An arginine on a strand of Glutaredoxin 3 from Planctomycetia lay at the heart of this site, met by both helices of a 91-residue minibinder. All structures and binding effects described here were computed rather than measured, so however believable, they remain predictions.

Target sequence: MSDHQVTIYTRAHCHLCDEAKELLERYGLQLALVDIDADAQLRQRYTTCVPVVIIDGKERFRGRVNEILLRRLLTSSQTPAE

Starting binder, the first lead: GKKLNLPKTVDDIIELINEDIDEQMDNYQKQLKKFEKKVKKKYKGDEKKVKKEVEKFQKKLEAEMRKFTEKKNDEQEIRVKELDKKLAKQQ

That arginine, target Arg62, was flanked by a helix bearing target Leu69 and Arg72 and a loop bearing target Thr48 and Cys49. Below, residues belong to the binder unless marked as the target's.

## Variant 1

Met25Tyr, Val80Leu and Leu87Asp replaced side chains that rested on target Cys49, target Ile68 and Leu69, and target Arg72, respectively. Predicted affinity decreased. Leu80 kept the same partners and Asp87 formed a salt bridge with target Arg72, but Tyr25 left the cysteine, and Gln29 lost its hydrogen bond to the target Gln44 backbone. The rigid ring may have fitted poorly, though its effect was not isolated.

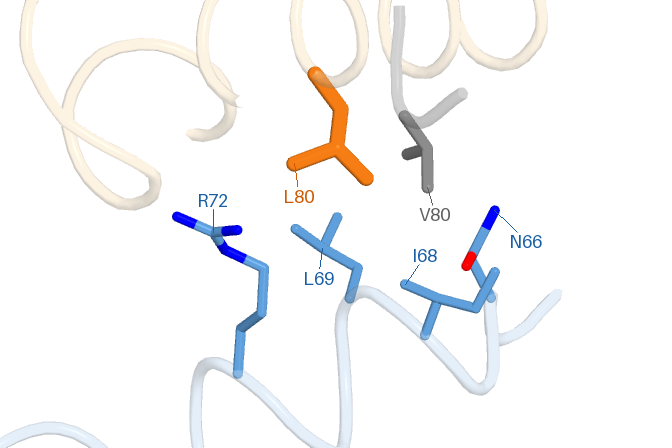
Val80Leu, with the old side chain gray, the new one orange, and target Asn66, Ile68, Leu69 and Arg72 blue. Dashes in these pictures mark polar contacts in a single prediction; the description keeps to bonds found in a majority of the models.

## Variant 2

Leu87Asp, again replacing the leucine against target Arg72, was paired with Asp26Val at a position without a steady partner. Computed binding was essentially unchanged. Asp87 paired with the arginine and Leu83 leaned against it, while Tyr28 and Gln29 lost their contacts. Gains and losses may have cancelled.

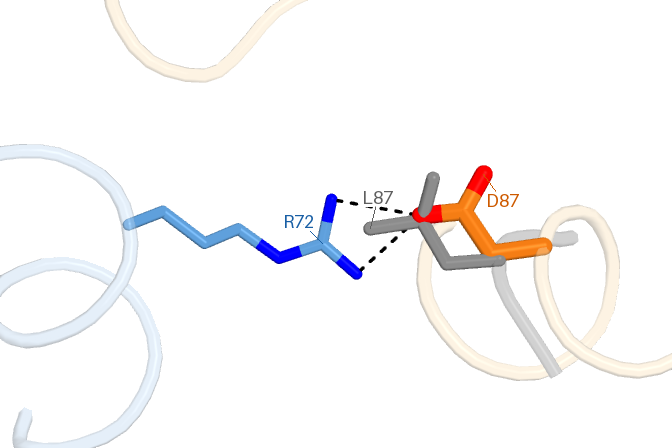
Leu87Asp beside target Arg72.

## Variant 3

Asp74Ala removed a second-helix carboxylate that formed a salt bridge with target Arg64. The swap was predicted to destabilize the complex. Alanine found no partner, and Asn73 also came off that arginine, suggesting that the charge pair helped seat this stretch of helix.

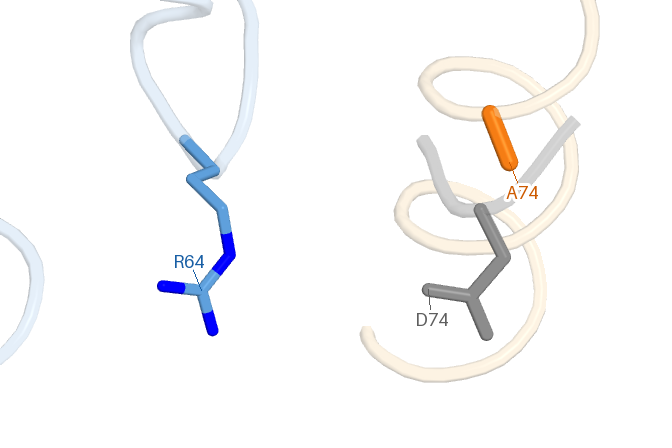
Asp74Ala beside target Arg64.

## Variant 4

Thr69Ile changed a second-helix residue that only grazed target Arg62 and Gly63. Predicted affinity increased, and this variant became the current lead. Ile69 settled against target Cys49, and Ile13 gained contact with target Leu69. Trading a hydroxyl for more hydrocarbon probably let the side chain cover the cysteine's fairly nonpolar surface.

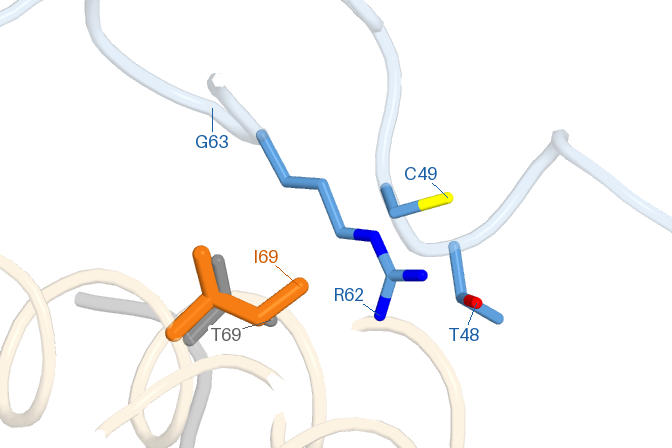
Thr69Ile among target Thr48, Cys49, Arg62 and Gly63.

## Variant 5

Ile21Met, Tyr28Lys and Glu47Lys came together. Ile21 had lain against target Arg62 and Tyr28 against target Thr48, while Glu47 had no partner. Predicted binding stayed about level, and the swaps were not kept. Met21 held the arginine contact, Lys28 let go of the target, and Asn18 and Asn73 gained contacts. The tyrosine's contribution was apparently small or compensated.

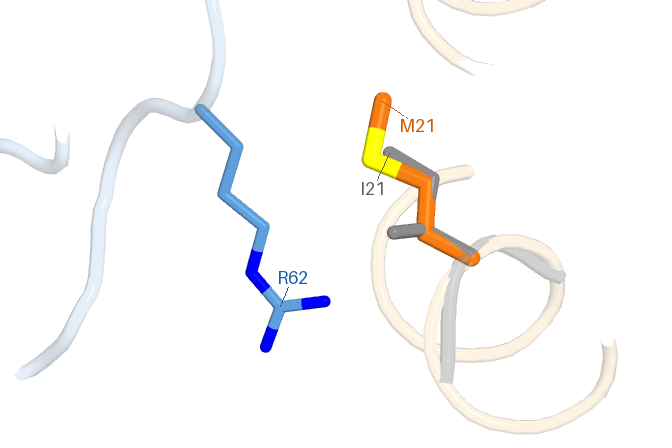
Ile21Met beside target Arg62.

## Variant 6

Val80Asn put an amide where valine nestled against target Asn66, Ile68 and Leu69. Computed binding went down sharply. Asn80 merely brushed the surface, and the salt bridge from Glu77 to target Arg64 disappeared. Asparagine lacks valine's methyl groups and its branch beside the backbone, and probably could not fill this patch.

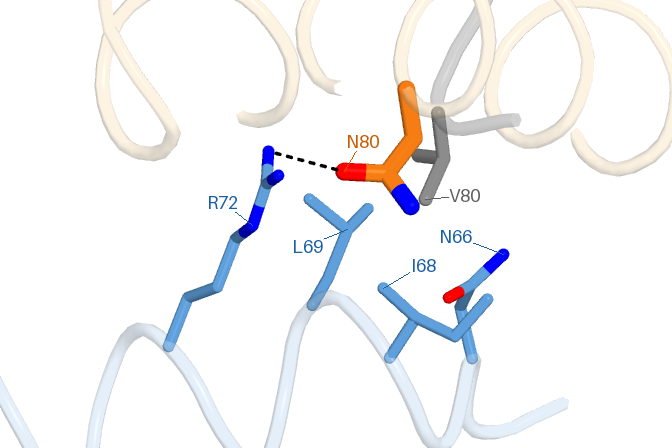
Val80Asn facing target Asn66, Ile68, Leu69 and Arg72.

## Variant 7

This variant combined Lys37Arg, Glu70Ala and Glu77Met. Lys37 had no partner, Glu70 skimmed target Arg64, and Glu77 formed a salt bridge with it. Predicted binding was reduced. Met77 lay against target Asn66, while Arg37 and Ala70 made no lasting contact. Removing both acids near the arginine may have cost more than the methionine returned, but no single swap could be blamed.

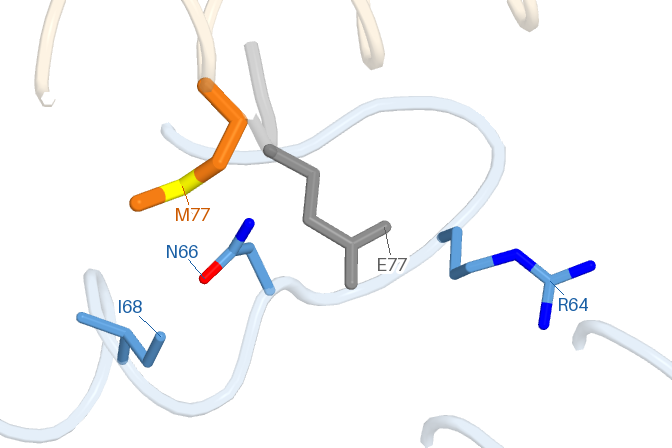
Glu77Met near target Arg64, Asn66 and Ile68.

## Variant 8

Ile21Met, Glu77Met and Val80Ile altered, in turn, the contact with target Arg62, the salt bridge to target Arg64, and the packing against target Asn66, Ile68 and Leu69. Together they were predicted to stabilize the complex, and they joined Ile69 in the current lead.

Met21 stayed on its arginine, Met77 spanned target Asn66 and Leu69, and Ile80 met the same leucine. Asp11 gained a salt bridge to target Lys58, and Asn18 closed onto target Arg62. Met77 had not reached the leucine in the previous variant, so joint hydrophobic coverage there plausibly outweighed the lost charge pair, although the credit belonged to the set.

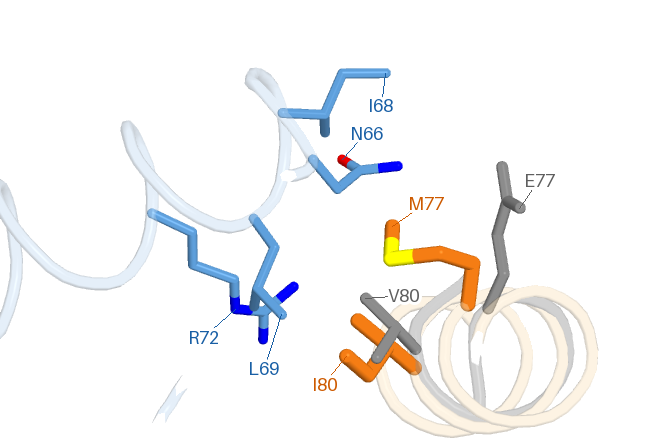
Val80Ile and Glu77Met near target Asn66, Ile68, Leu69 and Arg72, with the old binder laid onto the new pose.

## Variant 9

The swaps were Asn18Leu, Gln29Met and Ile80Val. Asn18 had hydrogen-bonded to the target Glu59 backbone and touched target Arg62, Gln29 had grazed target Gln44, and Ile80 had rested on target Leu69. Predicted affinity decreased. Met29 and Val80 kept those contacts, whereas Leu18 lay against target Glu59 and Arg60 without the hydrogen bond. Leucine's side chain cannot satisfy a polar backbone group, a plausible but unisolated cause.

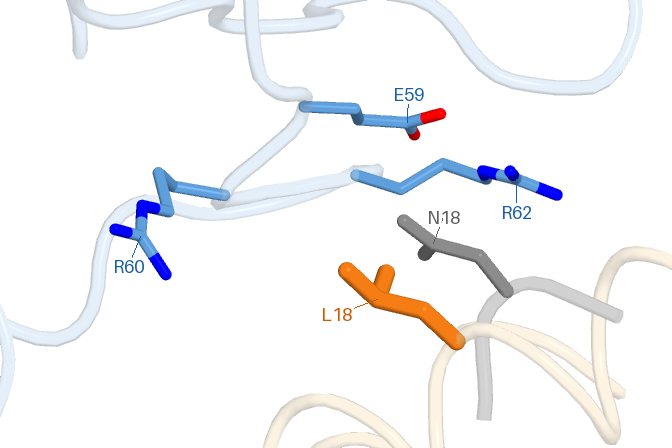
Asn18Leu beside target Glu59, Arg60 and Arg62.

## Variant 10

Arg66Leu and Met77Thr replaced an arginine loosely touching target Thr47, Thr48 and Val50 and the methionine covering target Asn66 and Leu69. Predicted binding was greatly reduced. Leu66 reached target Leu16 and Thr77 hydrogen-bonded to target Asn66, but Ile69 left target Cys49 and Asn73 lost its bond to the target Arg62 backbone. The new contacts seemed to come at the expense of more valuable central ones.

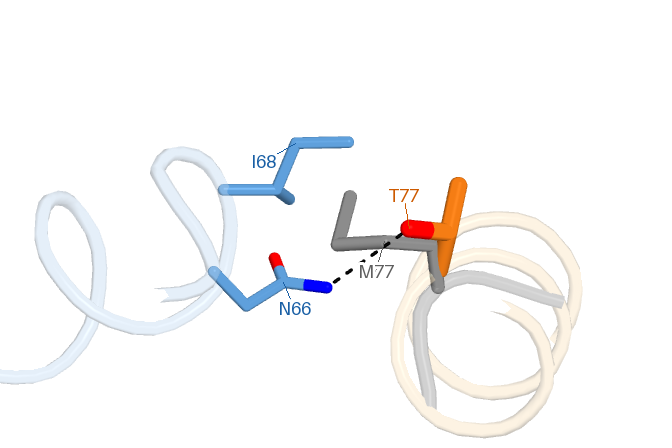
Met77Thr near target Asn66 and Ile68, with the old binder laid onto the new pose.

## Variant 11

Gln76Asp changed a residue in only glancing contact with target Leu69. The swap was predicted to destabilize the complex severely. Asp76 had no steady partner, and contacts shifted elsewhere, with Asp11 losing target Lys58 and Asn18 losing target Arg62. Aspartate's poor helix propensity may have contributed, but the local contacts did not explain so large an effect.

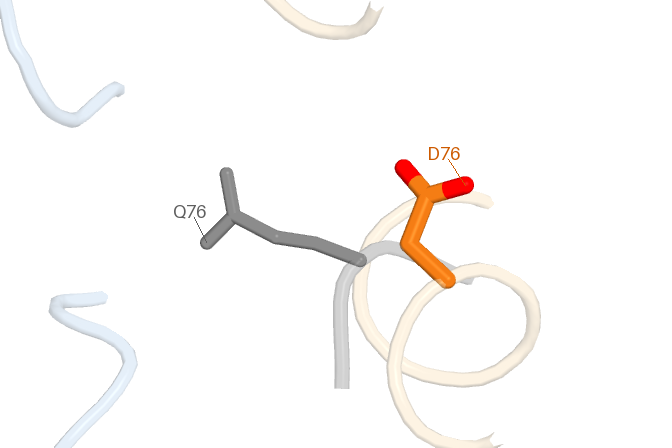
Gln76Asp, with the old binder laid onto the new pose and no target residue close enough to draw.

## Variant 12

Ile80Thr introduced a hydroxyl where isoleucine met target Leu69. Computed binding held roughly steady, and the current lead kept Ile80. Thr80 contacted target Ile68 and Leu69 and hydrogen-bonded to target Asn66. Unlike asparagine, threonine shares valine's branched shape, which probably preserved the packing while its hydroxyl found a partner.

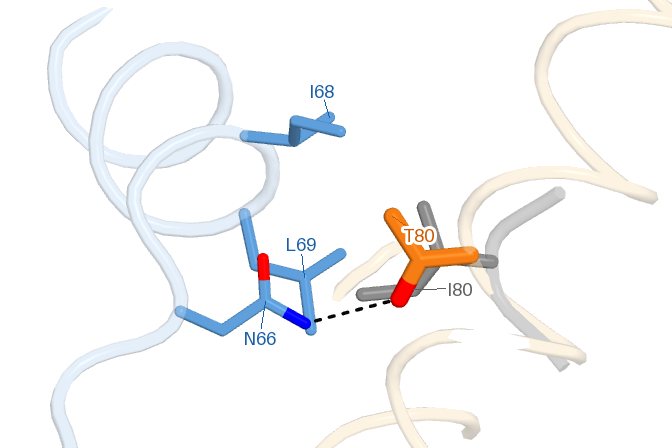
Ile80Thr near target Asn66, Ile68 and Leu69, with the old binder laid onto the new pose.

## Variant 13

Asp22Leu removed the first helix's salt bridge to target Arg62, and Tyr28Phe took the hydroxyl off the ring against target Thr48. Predicted affinity decreased steeply. The binder could not be placed reliably, so no new contacts could be read. Because position 28 had tolerated lysine in an earlier combination, the lost charge pair was the likelier cause, though it was not tested alone.

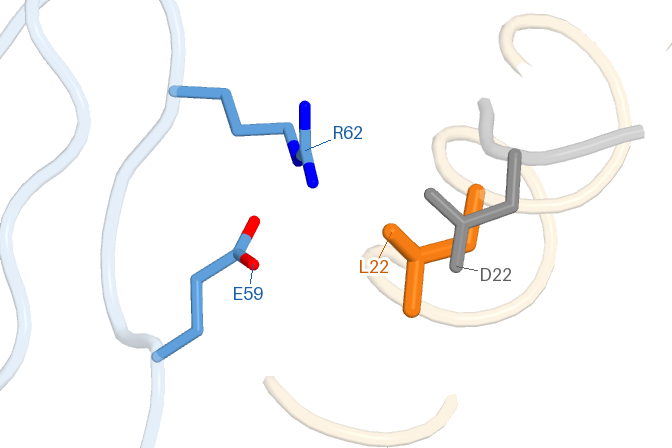
Asp22Leu near target Glu59 and Arg62.

## Variant 14

Met25Arg and Glu62His changed a methionine that by now only brushed target Arg45 and Thr48, and a glutamate lying against target Thr47. Computed binding went up, and both swaps entered the current lead. His62 rested on target Thr48, and Arg25 lay along target Arg45, despite the like charges of that residue and nearby target Arg62. Arginines can stack on one another, so closer packing may have outweighed repulsion, or the histidine may have supplied the gain.

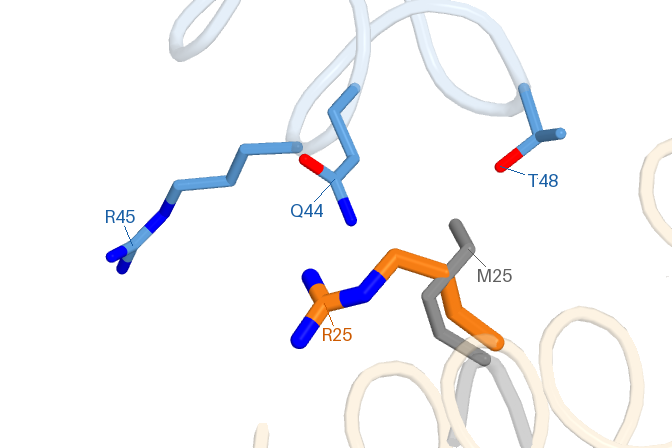
Met25Arg near target Gln44, Arg45 and Thr48.

## Variant 15

Ile69Glu put a charge in place of the side chain covering target Cys49. A large decrease in predicted affinity followed. Glu69 made only faint contact with target Thr48, Cys49 and Gly63, and Arg25 came away from target Arg45. A carboxylate is costly to strip of water without a partner, which supported reading this spot as hydrophobic.

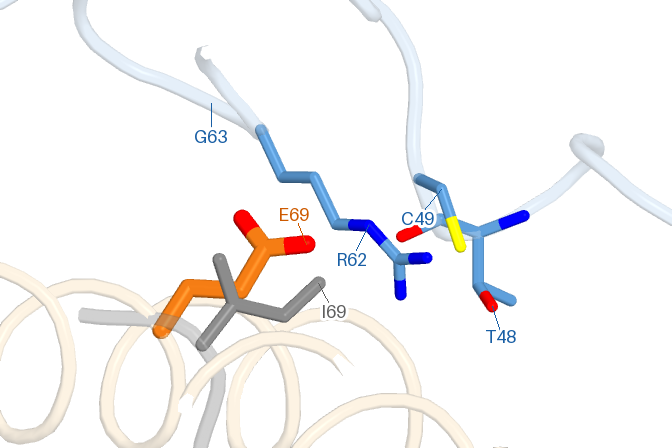
Ile69Glu among target Thr48, Cys49, Arg62 and Gly63.

## Variant 16

Leu6Ser altered a loop residue with no lasting target contact. Predicted binding was about the same. Serine also stayed clear of the target, presumably explaining the indifference, and the swap was not kept.

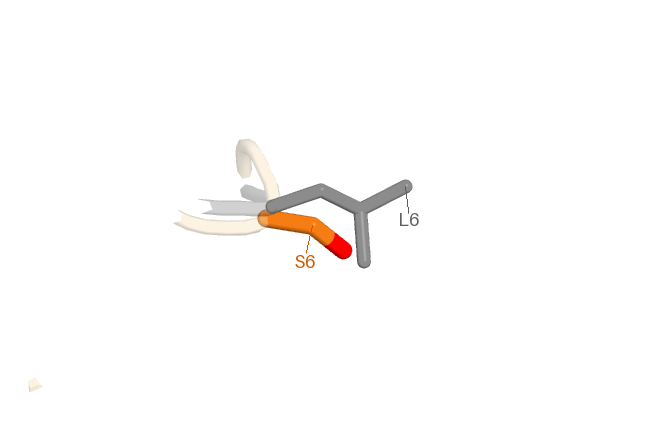
Leu6Ser, with no target residue near enough to draw.

## Variant 17

His62Gln, Arg66Ala and Ile69Ala ran along one face of the second helix, where His62 rested on target Thr48, Arg66 grazed it, and Ile69 covered target Cys49. Computed binding went down markedly. The binder shifted: Gln62 kept the threonine, the alanines scarcely reached the target, and Met65 took over the cysteine. Losing Ile69's bulk fitted the earlier results as a cause, though the other swaps could have contributed.

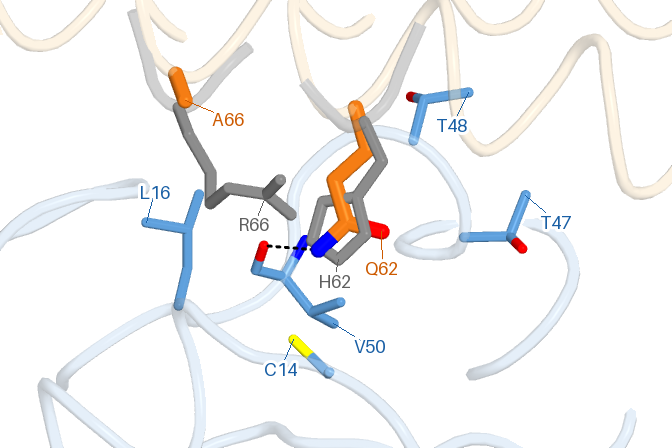
His62Gln and Arg66Ala near target Cys14, Leu16, Thr47, Thr48 and Val50, with the old binder laid onto the new pose.

## Variant 18

Val39Ala trimmed a first-helix residue outside the interface. Predicted affinity hardly moved. Alanine likewise had no target partner, and the current lead retained valine.

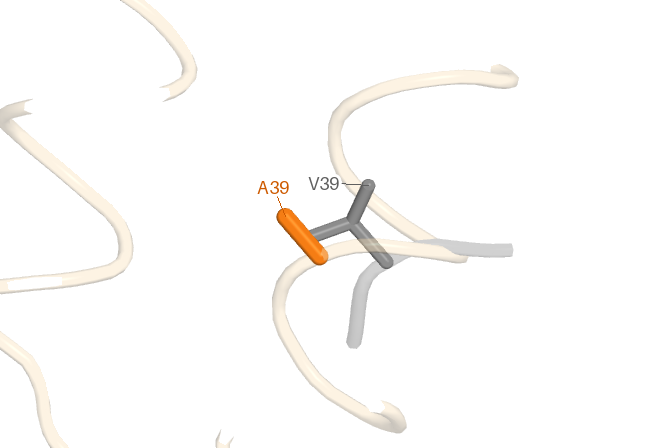
Val39Ala, with no target residue within drawing range.

## Variant 19

Lys49Ala removed a second-helix charge that had no steady partner on the target. It left computed binding essentially unchanged and was not adopted. Ala49 made no contact either, suggesting that this position mattered little to recognition.

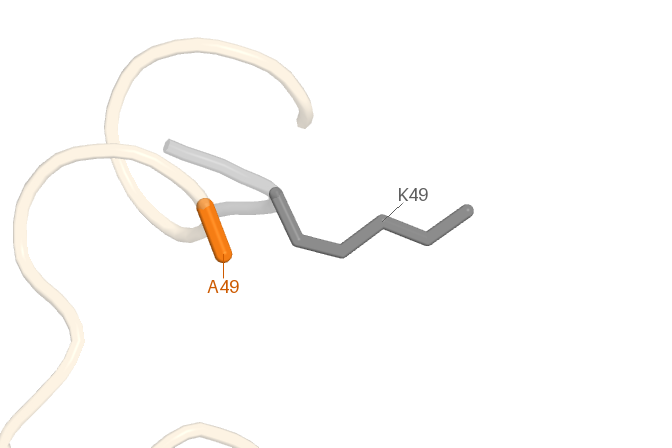
Lys49Ala, with no target residue close enough to show.

## The resulting design and the target's preferences

The best design was variant 14, carrying Ile21Met, Met25Arg, Glu62His, Thr69Ile, Glu77Met and Val80Ile. Its predicted binding was greatly improved over the start, and its interface was modelled with confidence.

Final binder: GKKLNLPKTVDDIIELINEDMDEQRDNYQKQLKKFEKKVKKKYKGDEKKVKKEVEKFQKKLHAEMRKFIEKKNDEQMIRIKELDKKLAKQQ

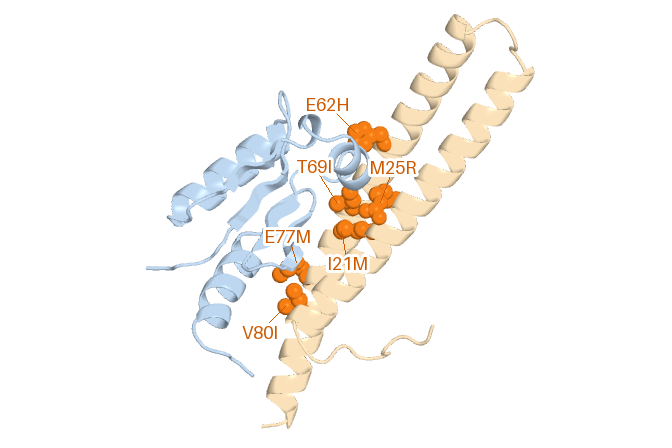
The whole final complex, with the target pale blue, the binder pale orange, and side chains that differ from the start as orange spheres.

The predictions favored a substantial hydrophobic side chain at binder position 69, over target Cys49. Isoleucine there was the only improvement traced to a single swap. Against target Leu69 they favored a residue branched beside the backbone at position 80, with isoleucine and threonine about equal. Met77 accompanied a gain when it also reached that leucine, and Arg25 with His62 was favored as a pair near target Arg45 and Thr48.

Around target Arg62, the favored arrangement was an acid at position 22, a nonpolar chain at 21, and asparagines at 18 and 73 bonding to the target backbone. Asp11 and Asp84 supplied further acids for target Lys58, Arg60 and Arg72, though neither was varied. Asp74 mattered in the starting design, even though its salt bridge was absent from the final model.

The predictions most clearly disfavored glutamate at 69, aspartate at 76 and asparagine at 80. Combinations that stripped the polar groups from Asn18 or Asp22, or pulled position 69 off target Cys49, also fared poorly. Binder positions 6, 39 and 49 tolerated the swaps tried but offered no predicted gain.